Mutations in a minibinder against a Geomonas PEP-CTERM protein

The target was a PEP-CTERM protein-sorting domain-containing protein from Geomonas.

Target sequence: MKTKLLAAAVVVLSLMPLSSHAHLYDYEYIGLPFDWCSGPTYTPANHVTISLLTDHPLSFGERGSAGNQSSEMISFIMSDGYQTMNLTNSGYSELQIFDGLKADGTPYGWWIWLSDTPDGTGNTVYSENSPDGSYDVGMYGADFGRNFNDGTWTVSIKCAPSPVPEPSTALLLAIGCAGMCGATWRRRKNAHR

Starting binder sequence: QKNPFRDLFRFFFRLLRDAEKSGDKMTLDEVLDELQKFEKKNNIPLSDEFLAKLFPIFSSMIR

Computed backbone of the complex, before any changes:
């Protein structure tokens, strides 16, 4: 009784859903080359870049009250050409989107930065675009590079791999359980290791 | 987690941009006055240690 019920439950779960695709949203920002650098760390070859991976389109709010979306990201990476920061090596993160989205889904206004200290005063990669200006900044120790003009966003949408089991495997288990003793089926299943 | 320095970089970068656009460097007293106004407006104490950390970053905008 329990063996047949378990096998039937496995077959039902394996057949629903047979194929499922989640969408992944890959947002990329490429800032302009730094046009002013202080100290030896940065050169005009450096610039801010941002890579965001998420399973939903970016949300937005009003300036000053937009929520911090950093914890919703599957991946959140920033670079200034010298350092690369992500949610694992950063102590502080900020990701706010405001003033809406363009027709292609990319942001009009943003405030995005990662810093390696929890108080946000450490080494930092920073990008902001707001009505009072644009600010791309890299900060490493006392060195800093910047461009006070905004760069370019792109977004691409991809299908994620399905997490469901392969239907042919589930079908073979169902056929085996229906036609044979459950002990025999279990012994054959374990022998494939 | 609430970060007491969250708005400080936005404020500081705006000072830098405004100084660059105007072509005018600020005196140290003017920079400190603007930081004091920011501290009072946002009710955030700025330690001398943190301010000393910022000085090398903005020294090129000070005359």
């Amino acid at each position: 009784m329990k063996t047949k019920l378990l096998a039937a439950a496995v077959v039902v779960l394996s057949l629903m859903p047979l194929s499922s695709h989640a969408h992944l949203y890959d947002y990329e920002y490429i800032g302009l080359p730094f046009d002013w650098c202080s100290g030896p760390t940065y050169t005009p070859a450096n610039h801010v870049t941002i890579s965001l991976l998420t399973d939903h389109p970016l949300s937005f709010g009003e300036r000053g009250s937009a929520g911090n979306q950093s914890s919703e990201m599957i991946s959140f990476i920033m670079s200034d050409g010298y350092q690369t920061m992500n949610l694992t090596n950063s102590g502080y993160s900020e990701l706010q989107i405001f003033d809406g989205l363009k027709a292609d889904g990319t942001p009009y206004g943003w405030w995005i930065w990662l810093s390696d200290t929890p108080d946000g005063t450490g080494n930092t990669v920073y990008s902001e675009n707001s009505p009072d200006g644009s600010y791309d900044v890299g900060m490493y120790g006392a060195d800093f590079g910047r461009n006070f003009n905004d760069g370019t966003w792109t977004v691409s949408i991809k299908c994620a791999p399905s997490p469901v089991p392969e239907p042919s495997t589930a079908l073979l288990l169902a056929i085996g359980c229906a036609g044979m003793c459950g002990a025999t089926w279990r012994r054959r299943k374990n022998a494939h290791r | 987690q609430k970060n007491p320095f969250r708005d400080l970089f936005r404020f500081f970068f705006r000072l830098l941009r405004d100084a660059e656009k105007s072509g005018d460097k600020m005196t140290l007293d003017e920079v400190l006055d603007e930081l004091q106004k920011f501290e009072k407006k946002n009710n955030i104490p700025l330690s001398d240690e943190f301010l000393a950390k910022l000085f090398p970053i903005f020294s090129s905008m000070i005359r």

All structures and effects on binding described here were predicted by computation, and none was measured.

1. L16M, in the binder's first helix, gave a much higher predicted affinity and became the running best. Leucine had rested against the target's F144 and F148. Methionine kept these contacts and also reached the target's W36, probably because its longer, flexible side chain fitted the aromatic patch more fully. Elsewhere, binder N3 gained a hydrogen bond to target Y92, while binder R14 lost its salt bridges to target E128 and D132.

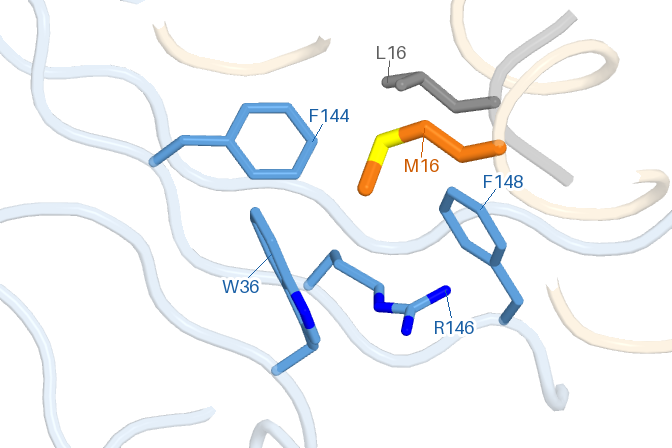
L16M near target W36, F144, R146 and F148, with the old side chain gray, the new one orange and target residues blue. Only one of the repeated predictions is pictured each time, with dashes for its possible hydrogen bonds; the text counts only contacts that most of the models share.

2. R14S and R17Y, both in the first helix, made a far poorer predicted binder than the running best. Position 14 only grazed the target as either residue. R17 had hydrogen-bonded to the target's Y135 and D132 backbone, whereas tyrosine lay against G133, Y135 and F148 without those bonds. Binder M16 also lost touch with target W36.

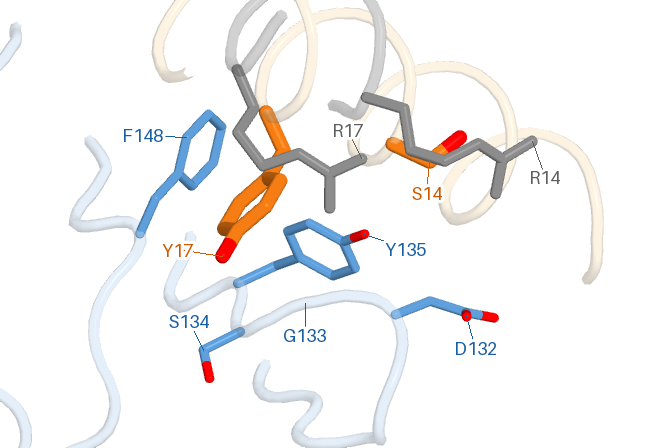
R14S and R17Y near target D132, G133, Y135 and F148.

3. R17Y alone also came out far behind in the prediction, so R14S was not needed for such a loss. The ring again met the target's Y135 and F148 without forming arginine's hydrogen bonds, and binder R10 lost its salt bridge to target D132. Aromatic packing was apparently no substitute for a polar contact here.

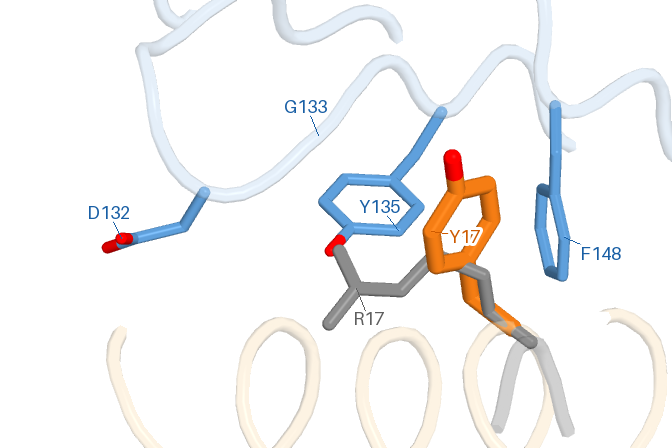
R17Y near target D132, G133, Y135 and F148.

4. With R6Q and E20K, toward opposite ends of the first helix, predicted affinity was much lower. R6 had paired with the target's E94 while lying against W111 and W113, and binder E20 had paired with target R146. The mutations removed one charge and reversed the other, a plausible cause, but the complex could not be modelled reliably enough to examine new contacts.

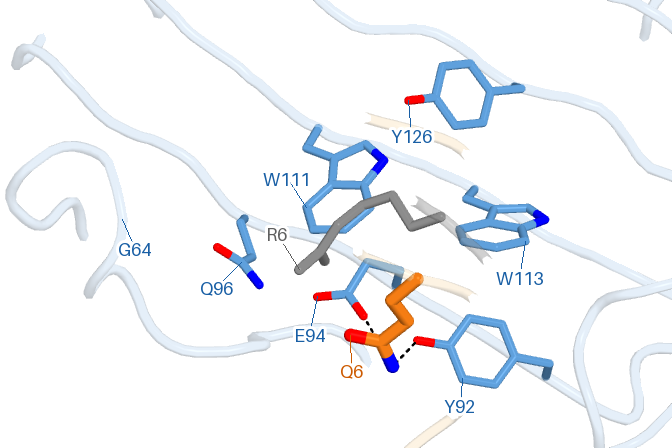
R6Q near target E94, Q96, W111 and W113.

5. The design carrying R10Y and R14L was a much poorer predicted binder. In the middle of the first helix, R10 had formed salt bridges with the target's E128 and D132, while R14 made little contact. Uncharged, greasy replacements would be expected to suit this acidic patch badly, although no dependable binding geometry emerged and their effects could not be separated.

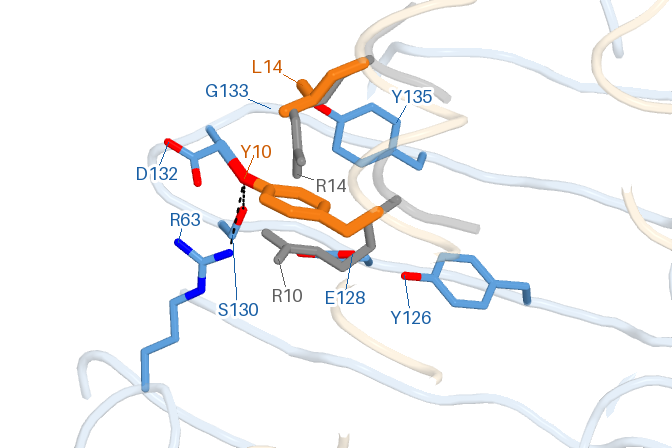
R10Y and R14L near target E128, S130, D132 and Y135.

6. R6P with F13M left predicted affinity about unchanged, and the running best was kept. Proline touched the target's Y92 and W113 but gave up the salt bridge to E94. F13 had nestled among the target's Y126, Y135, V137, F144 and F148, of which methionine retained only Y135. The binder shifted, bringing its F5 against target W113 and G120 and its F9 against target Y126. This rearrangement may have offset the losses.

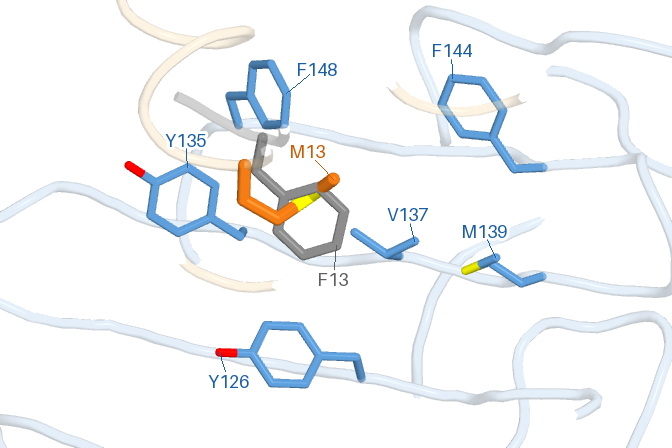
F13M near target Y126, Y135, V137, F144 and F148.

7. K2F and R17E came out ahead in the prediction, and both entered the running best. Position 2, in the binder's N-terminal loop, went from brushing target G64 to having no consistent partner. E17 lost the bond to the target's D132 backbone but, unlike tyrosine, kept a hydrogen bond to Y135, as well as contact with F148. Binder R14 regained its salt bridge to target D132. Position 17 evidently did not require a positive charge, though neither mutation could be credited alone.

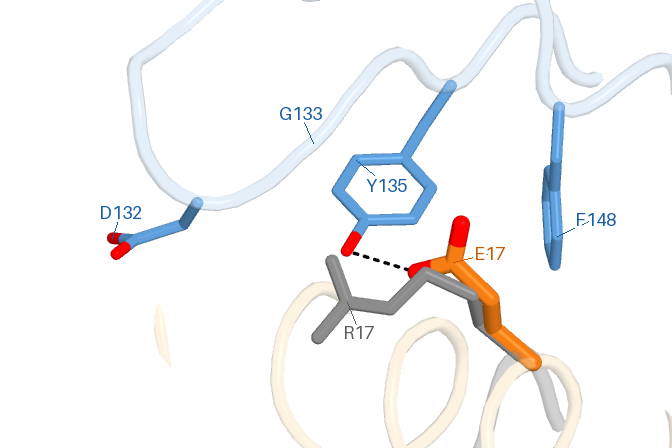
R17E near target D132, G133, Y135 and F148.

8. Predicted affinity was far lower with E20Q and F50L than for the new running best. Glutamine reduced the salt bridge with the target's R146 to a hydrogen bond. In the binder's third helix, leucine scarcely reached target T121, on which F50 had rested, and M61 lost contact with target W36. Weaker charge pairing and looser packing may both have contributed.

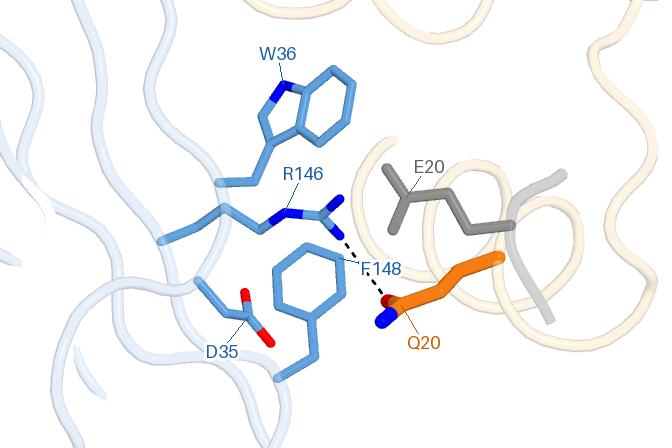
E20Q near target D35, W36, R146 and F148.

9. R6Y combined with F13Y fell far behind in the prediction, and the binder could not be placed with any certainty. Tyrosine at position 6 could not reproduce the charge pairing with target E94. At position 13 it added a hydroxyl to a ring enclosed by the target's aromatic residues and V137, where a polar group might have lacked a partner.

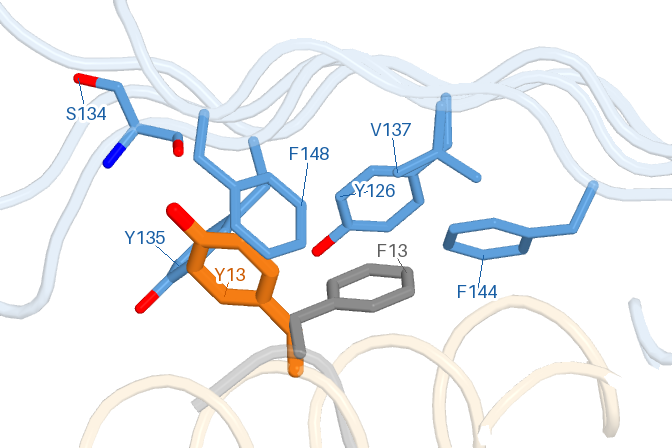
F13Y, with the variant laid onto the earlier design's pose, near target Y126, Y135, V137, F144 and F148.

10. N3M, in the N-terminal loop, produced a much poorer predicted binder. Asparagine had hydrogen-bonded to the target's Y92 and D119 backbone while touching W113. Methionine, which has no amide to make such bonds, found no lasting contact. The binder's M16 and M61 also came away from target W36, suggesting that this small polar anchor helped to seat the whole binder.

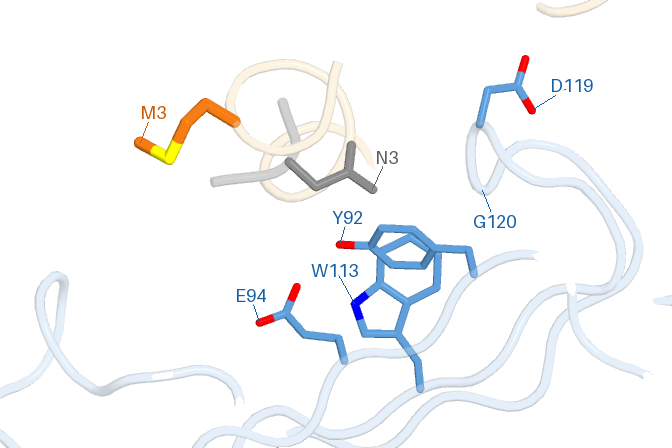
N3M near target Y92, W113, D119 and G120.

11. K53Q, in the third helix, made no clear difference to predicted affinity and was not retained. Lysine had only skimmed the target's T121, G141 and A142. Glutamine settled against G141 and A142 and hydrogen-bonded to the G141 backbone. The added contacts brought no evident gain, perhaps because a bond at an exposed loop merely replaces one to water.

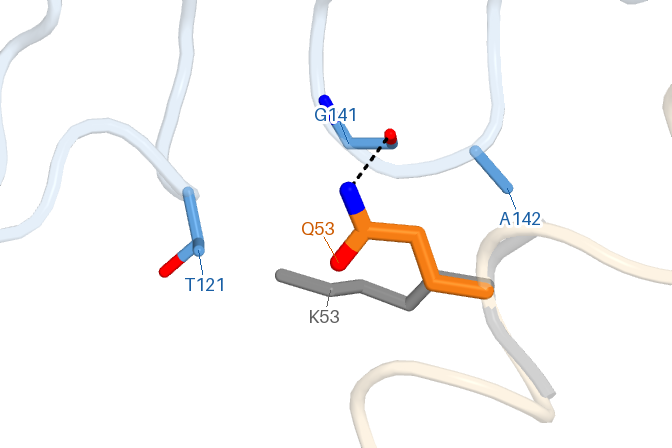
K53Q near target T121, G141 and A142.

12. For N3K with F13Y, predicted affinity was much lower, and no trustworthy arrangement of the complex was found. Lysine replaced the amide that had bonded to the target's Y92 and D119, and tyrosine again added a hydroxyl at the hydrophobic site around target V137. Both designs containing F13Y had now fared badly, but each also altered another contact residue, so its own effect stayed uncertain.

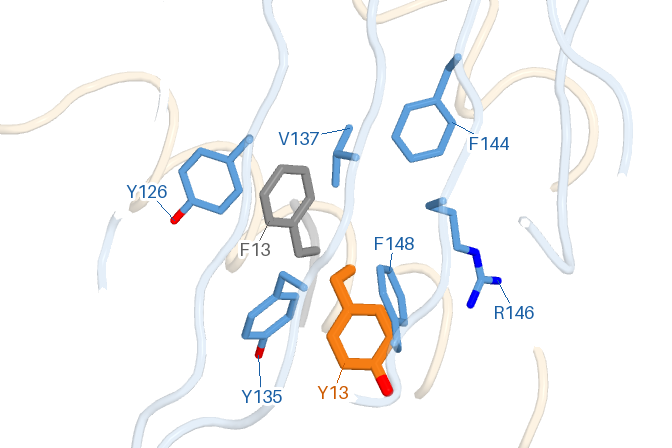
F13Y near target Y126, Y135, V137, F144 and F148.

13. R6M on its own gave a poorer predicted binder. Methionine preserved the packing against the target's W111 and W113 but lost all contact with E94, including the salt bridge. Arginine probably suited this site because it offered both a long chain for the tryptophans and a charge for the glutamate. That charge had been dispensable in design 6, where a second mutation was present and the binder sat differently.

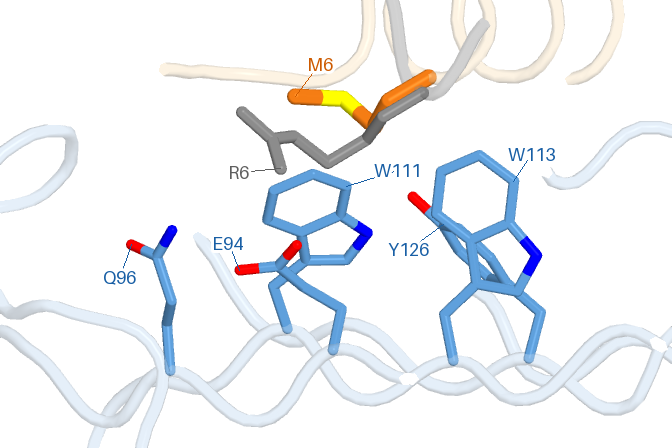
R6M near target E94, Q96, W111 and W113.

14. F50L alone came out behind in the prediction. Leucine still touched the target's T121, though presumably less fully than the broad phenylalanine ring, and binder R6 lost some packing against target E94. The setback was smaller than in design 8, which suggested that E20Q had added a cost of its own there.

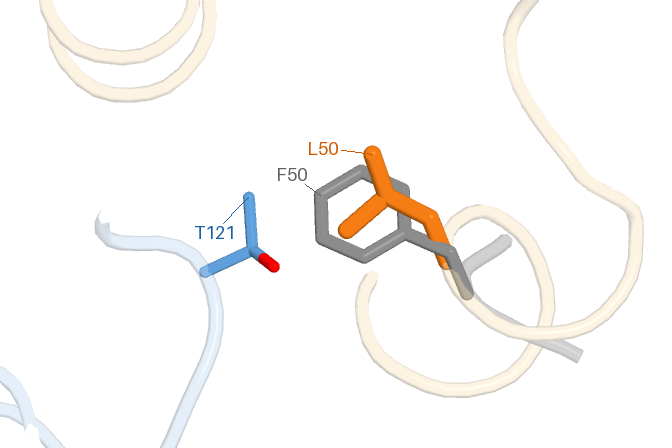
F50L near target T121.

15. F5M and I57F, in the first and third helices respectively, lowered predicted affinity greatly. Methionine kept the contact with target T121 but lost that with D119. Phenylalanine at position 57 retained target F144 and added M139, while binder M61 lost target W36. The bulkier residue may have displaced the end of the third helix, but the loss could equally have arisen at position 5.

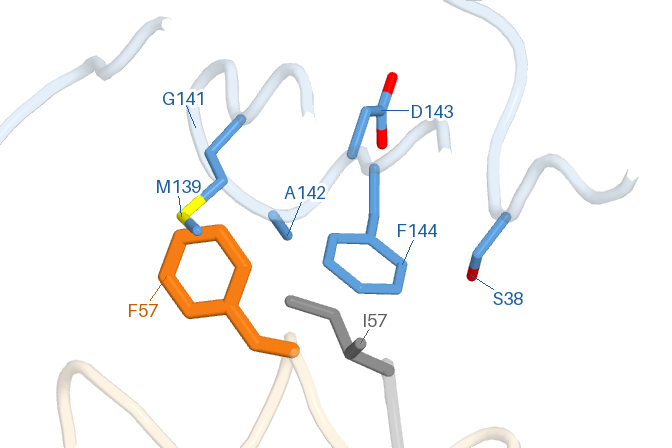
I57F near target M139, G141, A142 and F144.

16. N3M together with F9Y was a far poorer predicted binder. Tyrosine at position 9 of the first helix kept the target's W113 and M139, added Y126 and hydrogen-bonded to the G120 backbone. M3 again had no stable partner. Since N3M had caused a large loss by itself, this design showed only that F9Y did not rescue it.

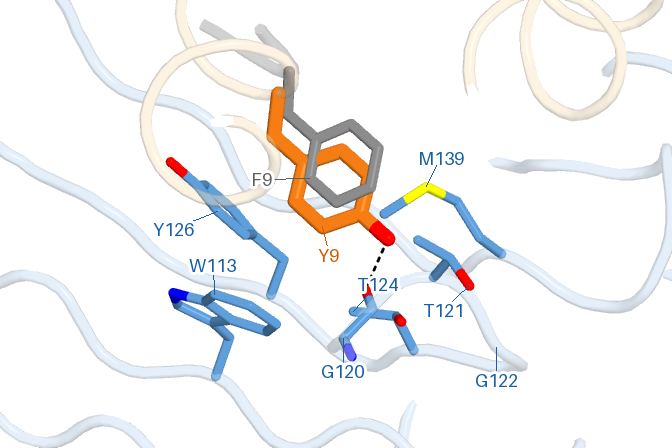
F9Y near target W113, G120, Y126 and M139.

17. With R6N and R10Q, the design came out far behind in the prediction and had no well-defined binding mode. The arginines had formed salt bridges with the target's E94, E128 and D132. Neutral amides can hydrogen-bond but offer less reach and no charge, which probably outweighed any relief of repulsion between binder R10 and the target's nearby R63.

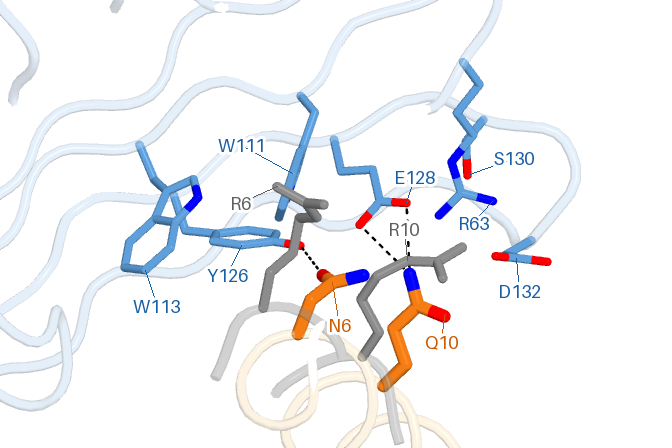
R6N and R10Q near target R63, W111, W113, E128 and D132.

18. S59D and M61F, near the end of the third helix, gave a higher predicted affinity and were carried forward. Position 59 made no persistent contact with the target as either residue. Phenylalanine at position 61 lay against target W36, as methionine had. Ring-to-ring packing may have been more favorable, but the contact partners were unchanged and the mutations were not tried separately.

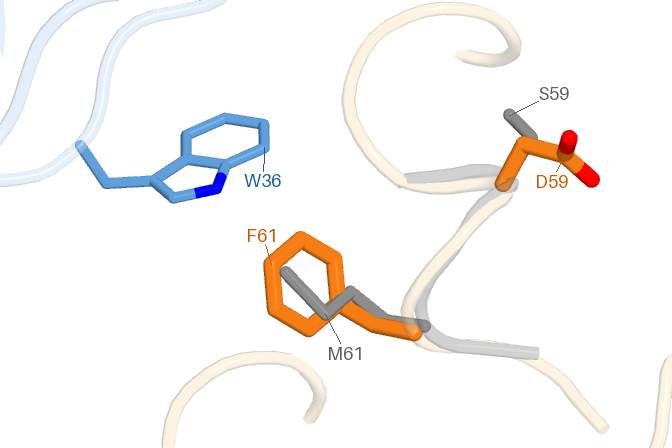
S59D and M61F, with target W36 shown.

Design 18 was the best overall. It carried K2F, L16M, R17E, S59D and M61F, had a confidently modelled interface, and was a far better predicted binder than the starting design.

Final binder sequence: QFNPFRDLFRFFFRLMEDAEKSGDKMTLDEVLDELQKFEKKNNIPLSDEFLAKLFPIFDSFIR

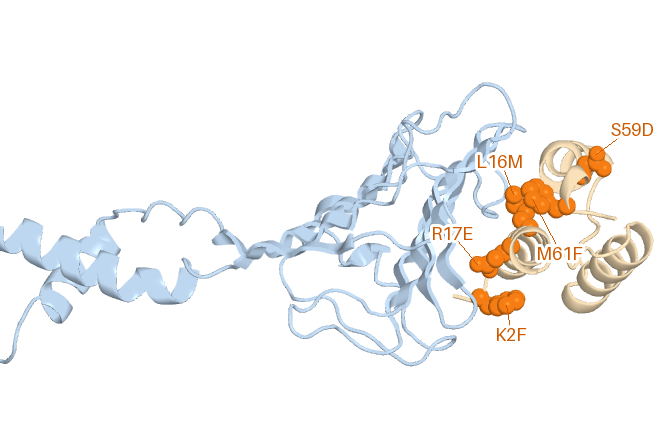
The final complex, with the target pale blue, the binder pale orange and side chains that differ from the start as orange spheres.

The predictions favored a hydrophobic core supplied mainly by the binder's first helix: F9 against target W113 and M139, F13 among target Y126, Y135, V137, F144 and F148, and a flexible methionine at position 16 reaching target W36. L16M was the only gain traced to a single mutation. In the third helix, phenylalanine was preferred to leucine at position 50, against target T121. The best design also placed F5 against target T121, I57 against target F144 and F61 against target W36, though these were not tested singly.

Around this core, the predictions favored matched polar groups: asparagine at binder position 3 for target Y92 and D119, arginine at 6 for target E94 and its neighboring tryptophans, and a side chain at 17 able to hydrogen-bond to target Y135. Paired mutations also supported arginine at 10 for target E128 and D132, and glutamate at 20 for target R146. The predictions argued against exchanging these polar anchors for hydrophobic or aromatic residues, against removing their salt bridges in this binding geometry and, less certainly, against tyrosine at position 13.